# Editing a nanobody against ZapA

The target is the cell division protein ZapA from Chitinophagaceae, possibly just one domain of it.

Target sequence: MNEELIPLNLVVGDRSYRVRIQPKDEEVVRKTAKTINDKIVEFKTMFAGKDMQDYIAMVLVWFATEQNAAITNVMNMDNVSSRLQTLENLIDTALERSGS

The site is mostly helical, with a hydrophobic patch (Phe43, Met46, Phe47, Met58, Val61, Trp62) and a more polar stretch from Thr65 to Asn76.

Starting nanobody: QVQLVESGGGLVQVGGSLRLSCVVSGSPISIFSMGWYRQAPGKRREMVADITSLGITNYAGSVKGRFTISRDNAKKTSYLQMNNVKPEDTGVYYCRLAFMLEYWGQGTQVTVSS

In silico complex, binder last:
């Protein structure tokens, strides 16, 4: 089933990006951008006097750290079903907690 | 300056329970991973448990199912709940706060007796 793409203006840091997405993805994409922007603000609070490139790099390092921990957690589980549920929960948690 | 203070250590009987706390001052903790490490005499410091800023936990095999790490960002605190303790759990337990830099506490002694 082909759905028409909708335009979305996505603000990340100090730039706006016009993207085209499926309507079903709009909520997730907006929450993801909010998560990123909230982390940028948090890093600005902790590490004053940097530029946006530095704060974005800090957000990337933070996401990479979370991803590595998630992979390690899944690899240590006893069965496939638990591994799949853990990955789903980690993705959901990242979108919800950072969005708050 | 960032300081980590562990508490809750002490003497505990085999099979018993103990809860360690680590309070952080001088920084919010929301972006940091937190962890608990331990060192027995004559051994290297080893990871016991860690928890990421988003709540993803990992445990050493020797404590999995018995210990639980948690965090409370509002209280700037990490907890290690130690259940069904064994003699090999004896050691000094250190709190770790980590992102691009890492910080350690002074340690708290846990002694498991029969």

All structures and binding effects here are computed, not measured. Numbering runs sequentially along each chain rather than by an antibody scheme. Every edit is to the nanobody and is compared with the working design, the best so far.

## Step 1: Ser27Val, Ser33Arg, Thr52Arg, Ser53Thr

Would this variant outcompete the working design for the target?

Result: No, it is predicted to lose, and no reliable pose emerges. Ser27 and Ser33 only graze the target, but Thr52 and Ser53 in CDR2 hydrogen-bond to its Glu66. Arginine may be too long there, though no edit is isolated.

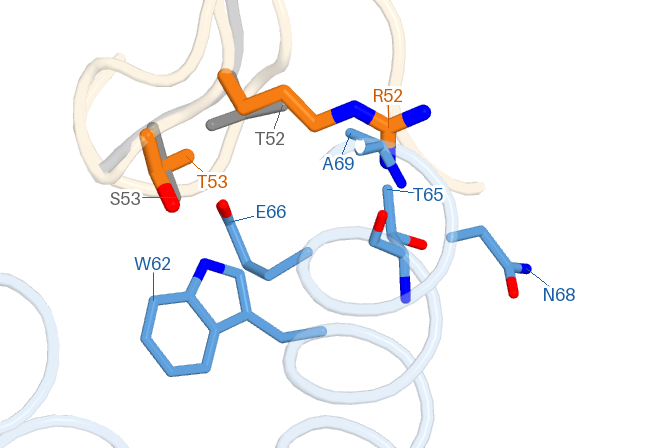
Ser53Thr and Thr52Arg overlaid on the earlier pose near target Trp62 and Glu66, with old side chains gray, new ones orange and target residues blue. Here and below, any dashes link polar atoms that lie close in one sampled model; the description keeps to bonds found in a majority of the models.

## Step 2: Ile31Leu, Ile56Ser, Ala98Gly, Met100Phe

After these edits, does the nanobody bind more or less avidly?

Result: Less avidly, the model suggests, with no dependable pose. Ile31, Ile56 and Met100 all pack against the target, while Ala98 makes no steady contact. Reshaping three hydrophobic contacts together may be too much.

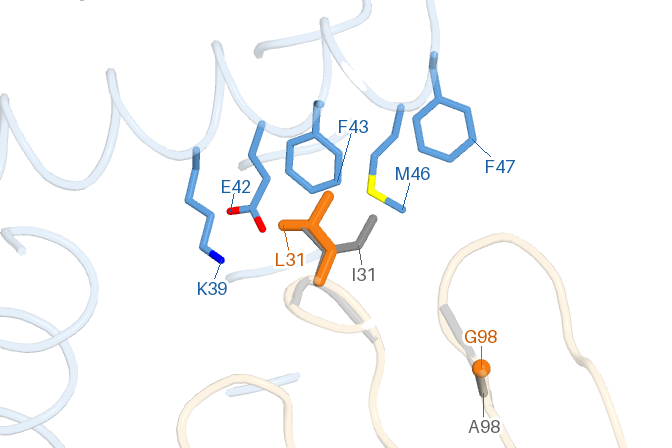
Ile31Leu and Ala98Gly overlaid on the earlier pose near target Phe43, Met46 and Phe47.

## Step 3: Thr57Ile

True or false: Thr57Ile would boost affinity.

Result: False; predicted affinity stays about level. Either residue hydrogen-bonds to target Asn73 through its backbone, so the side chain probably matters little. Thr57 stays.

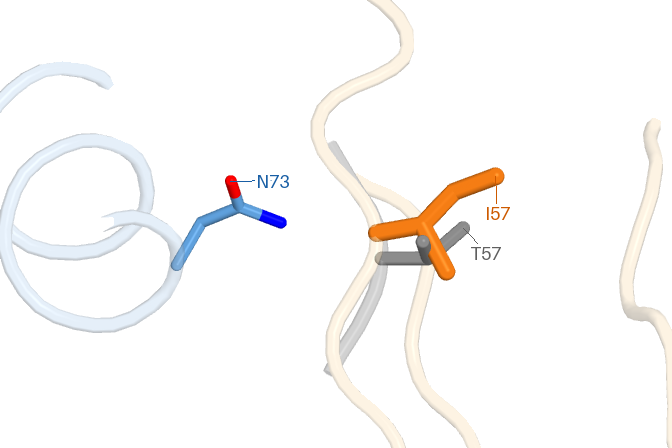
Thr57Ile beside target Asn73.

## Step 4: Thr52Arg, Ile56Val

True or false: these edits change binding very little.

Result: False; predicted binding deteriorates and the pose is uncertain. Arginine could in principle pair with target Glu66, but may not fit where Thr52 sits. Valine also offers less surface than Ile56 to target Ala69, Ala70 and Asn73.

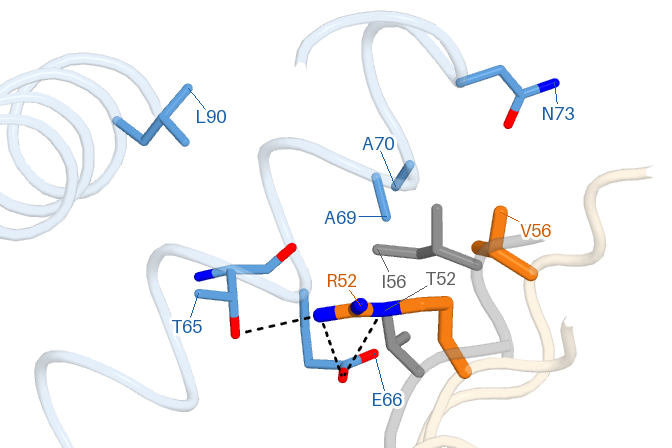
Ile56Val and Thr52Arg near target Glu66, Ala69 and Ala70.

## Step 5: Pro28Glu, Ile31Pro

Does this variant represent an improvement in binding?

Result: Yes, a predicted improvement, and both CDR1 edits carry forward. Glu28 packs on target Met46 as proline did. Pro31 keeps the target's Phe43 and Met46 but gives up its Glu42 and Phe47. Elsewhere, Phe99 reaches target Phe47, and Ser53 trades a hydrogen bond to target Glu66 for packing on target Trp62. Proline may stiffen the loop usefully.

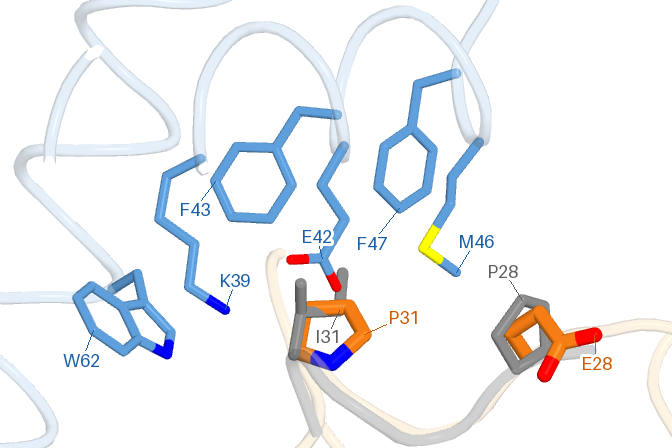
Ile31Pro and Pro28Glu near target Phe43, Met46 and Phe47.

## Step 6: Glu28Asp, Leu54Phe

Would this variant outcompete the working design?

Result: No, it is expected to lose badly, and no clear pose forms. Leu54 rests on the target's Trp62, Glu66 and Ala94, where a rigid ring may not fit. The shorter Asp28 might also lose touch with target Met46.

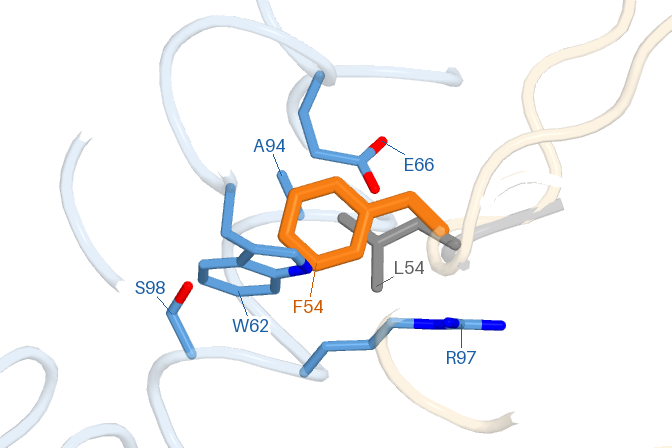
Leu54Phe near target Trp62, Glu66 and Ala94.

## Step 7: Thr52Phe, Phe99Ile

After these edits, is binding more or less avid?

Result: Far less avid in the prediction, without a trustworthy pose. Phe52 lacks the hydroxyl that bonds to target Glu66, and Ile99 removes the CDR3 ring from the target's Phe43, Phe47, Met58 and Trp62. Either could be responsible.

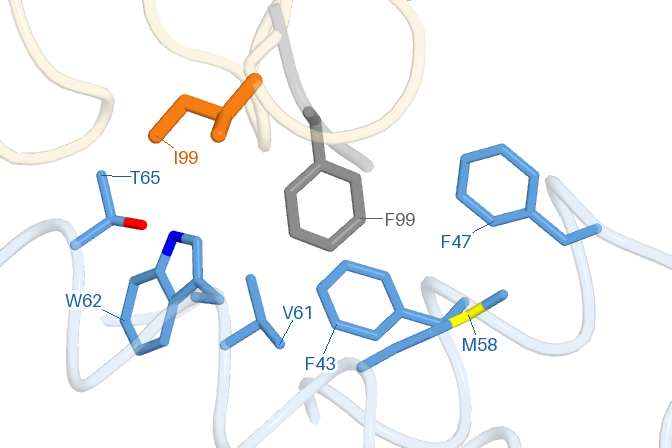
Phe99Ile overlaid on the earlier pose near target Phe43, Phe47 and Trp62.

## Step 8: Phe99Trp

True or false: Phe99Trp would boost affinity.

Result: True, predicted affinity goes up, and Trp99 joins the working design. It keeps phenylalanine's contacts, adds target Val61 and hydrogen-bonds to the backbone of target Met58. The larger ring, with its NH donor, apparently outweighs a lost bond between Ser30 and target Glu42.

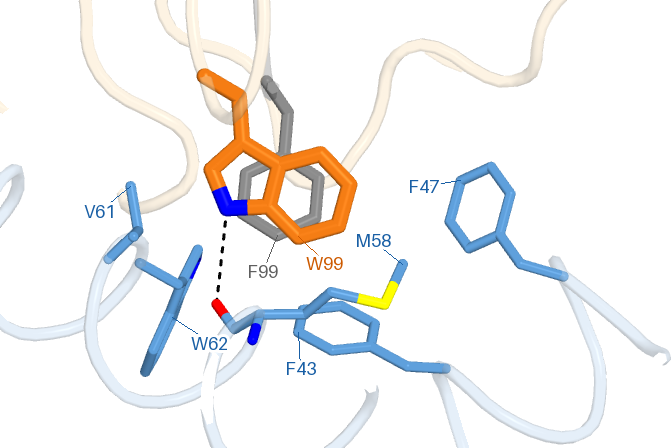
Phe99Trp among target Phe43, Phe47, Met58, Val61 and Trp62.

## Step 9: Ser30Asn, Thr52Ser

True or false: these edits change binding very little.

Result: False; modelled binding deteriorates sharply and the pose is unresolved. Ser30 only brushes the target's Glu42 and Met46, and Ser52 retains a hydroxyl for its Glu66, so the old contacts do not explain the drop.

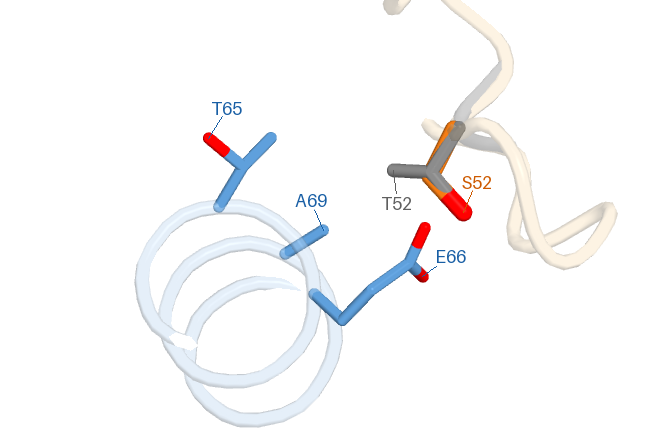
Thr52Ser overlaid on the earlier pose near target Thr65, Glu66 and Ala69.

## Step 10: Ser53Phe, Leu54Val

Does this variant improve binding?

Result: No, a large predicted regression, with no reliable pose. Both original residues pack on target Trp62 and make backbone hydrogen bonds to target Glu66. Phenylalanine removes the Ser53 hydroxyl and may crowd this turn, while valine has less reach than leucine.

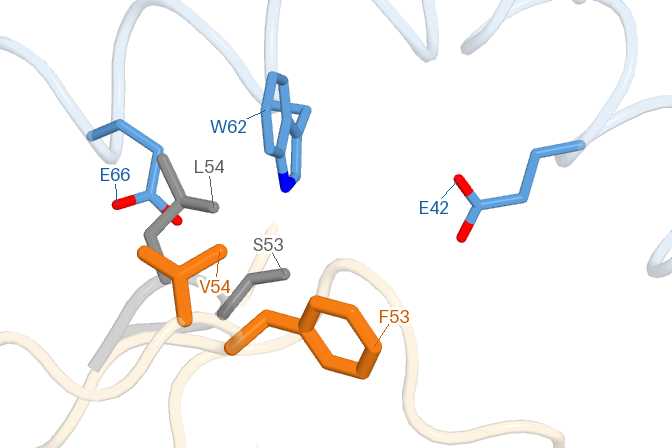
Leu54Val and Ser53Phe overlaid on the earlier pose near target Trp62 and Glu66.

## Step 11: Leu54Phe, Asn58Phe

Would this variant outcompete the working design?

Result: No, it is predicted to lose heavily, with no settled pose. Phenylalanine cannot make the hydrogen bonds from Asn58 to the target backbone at Ala69 and Asn73. Leu54Phe features in a second large loss, though never alone.

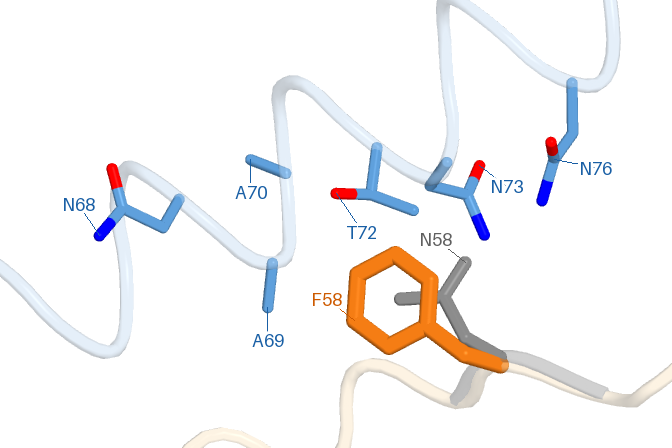
Asn58Phe overlaid on the earlier pose near target Ala69, Thr72 and Asn73.

## Step 12: Glu28Pro

After Glu28Pro, is binding more or less avid?

Result: Apparently neither; predicted binding looks unchanged, so Glu28 stays. Proline packs on the target's Met46 and Phe47, where glutamate now only skims Met46, but the extra contact brings no evident benefit.

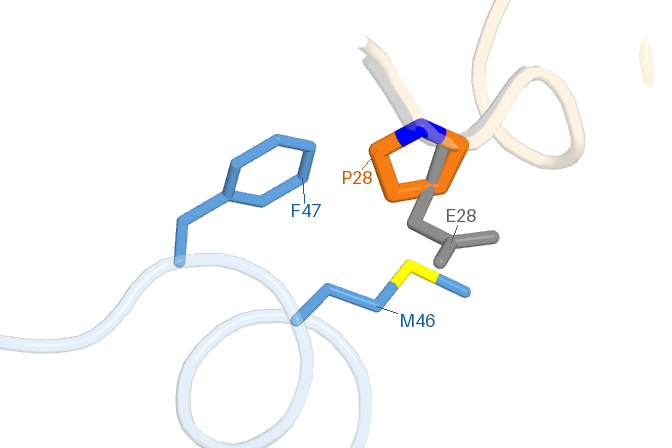
Glu28Pro beside target Met46 and Phe47.

## Step 13: Ser27Asp, Ile56Thr, Asn58Leu, Trp99Asp

True or false: these edits would boost affinity.

Result: False; predicted affinity falls steeply and no credible pose remains. Ser27 is peripheral, but the other edits remove the Asn58 amide, make position 56 more polar and replace Trp99 with a charge facing the hydrophobic patch. Any could hurt.

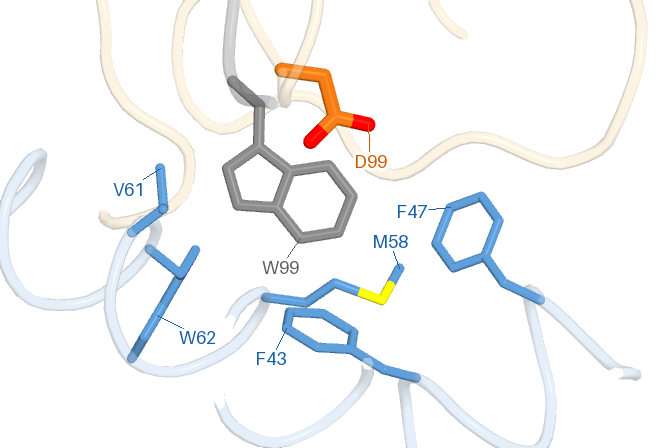
Trp99Asp overlaid on the earlier pose near target Phe43, Met58 and Trp62.

## Step 14: Glu28Pro, Phe32Tyr, Ser33Leu, Thr52Ser

True or false: these edits change binding very little.

Result: False; predicted binding improves, and all four carry forward. Pro28 again packs on the target's Met46 and Phe47. Position 32 still has no steady contact, and Leu33, like serine, only grazes target Thr65. Ser52 keeps the hydrogen bond to target Glu66 but loses threonine's packing. These contacts leave the gain unexplained. Ser52 is tolerated here, which casts suspicion on Ser30Asn in step 9.

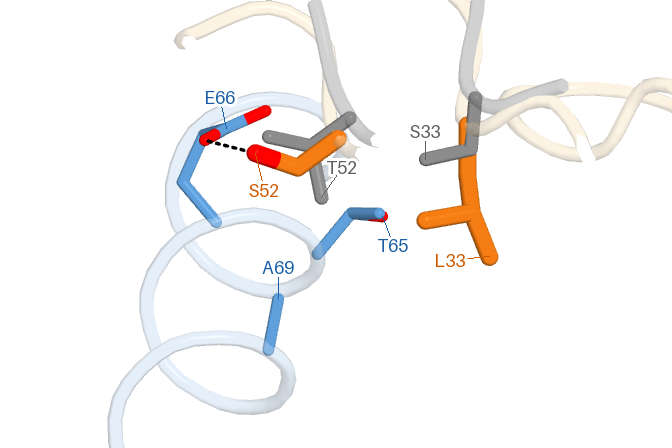
Thr52Ser and Ser33Leu near target Thr65, Glu66 and Ala69.

## Step 15: Ile56Glu

Does Ile56Glu improve binding?

Result: No, a large predicted regression. Isoleucine packs on the target's Ala69, Ala70 and Asn73, while glutamate scarcely meets the alanines. Leu54 and Thr57 lose their backbone hydrogen bonds and Asn58 its packing on target Thr72, although Ser53 regains a bond to target Glu66. A charge on this nonpolar surface, near that glutamate, seems to loosen CDR2.

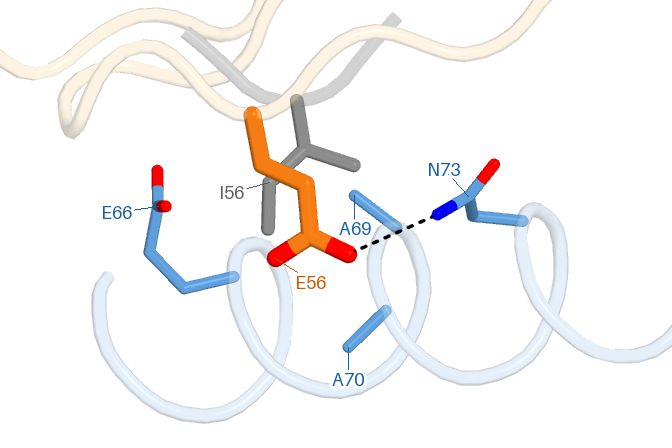
Ile56Glu near target Glu66, Ala69, Ala70 and Asn73.

## Step 16: Asn58Arg

Would the Asn58Arg variant outcompete the working design?

Result: No, it is expected to lose. Arginine hydrogen-bonds to target Asn68 and packs on the target's Ala69 and Thr72, but gives up asparagine's bonds to the backbone of Ala69 and Asn73. The short amide probably suits this helix better.

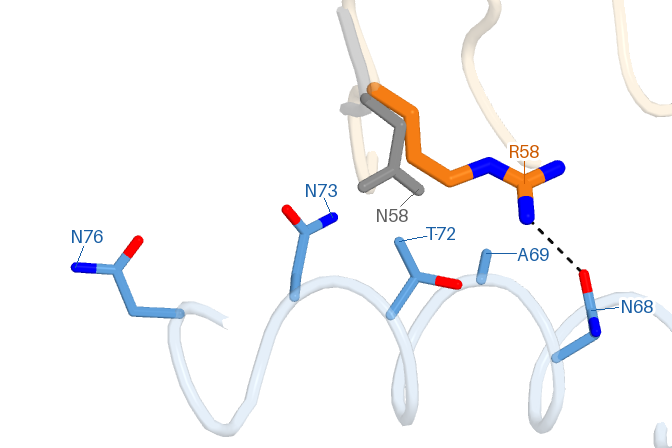
Asn58Arg near target Asn68, Ala69, Thr72 and Asn73.

## Step 17: Trp99Arg

After Trp99Arg, is binding more or less avid?

Result: Much less avid, the model suggests, and no dependable pose is found. Arginine can donate hydrogen bonds, but it replaces a broad ring with a charge amid the target's hydrophobic side chains, probably a costly exchange.

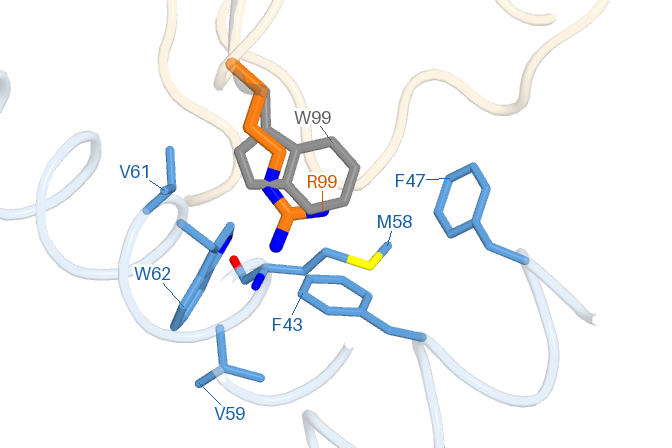
Trp99Arg overlaid on the earlier pose near target Phe43, Met58 and Trp62.

## Step 18: Pro31Ile

True or false: Pro31Ile would boost affinity.

Result: False; predicted affinity drops sharply, so Pro31 stays. Both residues pack on the target's Phe43, Met46 and Phe47. Pro28 loses target Phe47 and Ser53 its packing on target Trp62, while Ser30, Leu33 and Ser53 gain other contacts. The contacts hardly explain so large a drop; proline may hold CDR1 in a favorable shape, which would also fit step 5.

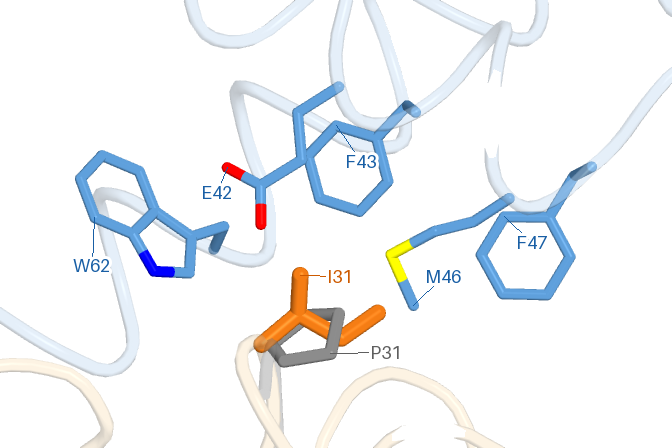
Pro31Ile near target Phe43, Met46 and Phe47.

## The final design

The step 14 design is the best overall, carrying Ile31Pro, Phe32Tyr, Ser33Leu, Thr52Ser and Phe99Trp. It is predicted to bind far better than the start, with moderate confidence in the interface.

Final sequence: QVQLVESGGGLVQVGGSLRLSCVVSGSPISPYLMGWYRQAPGKRREMVADISSLGITNYAGSVKGRFTISRDNAKKTSYLQMNNVKPEDTGVYYCRLAWMLEYWGQGTQVTVSS

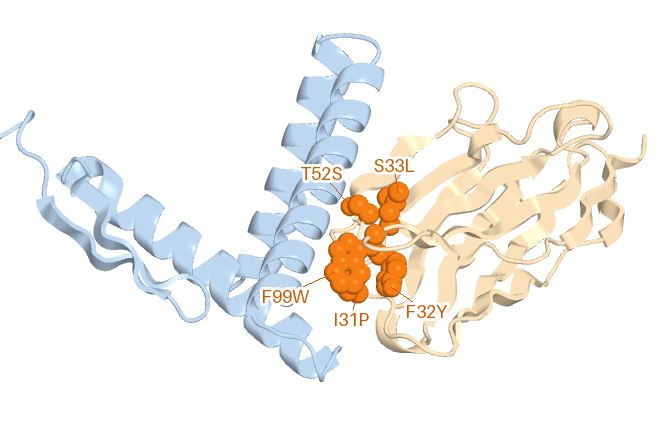
The final complex, with the target pale blue, the nanobody pale orange and side chains that differ from the start as orange spheres.

## What this target wants

On the target's hydrophobic patch, the predictions favor tryptophan at binder position 99 and proline at 31, both supported by single edits. Pro28 and Met100 pack alongside, though position 28 also accepts glutamate.

Along the target's Trp62 to Asn73 stretch, they favor hydrophobic isoleucine at binder position 56 and asparagine at 58 to bond with the helix backbone. Small hydroxyl residues at 52 and 53 and leucine at 54 also appear preferred, though only combined edits test them. Position 57 binds through its backbone and takes threonine or isoleucine.

The predictions argue against charges at 56 and 99, arginine at 58 and, less certainly, bulky side chains from 52 to 54.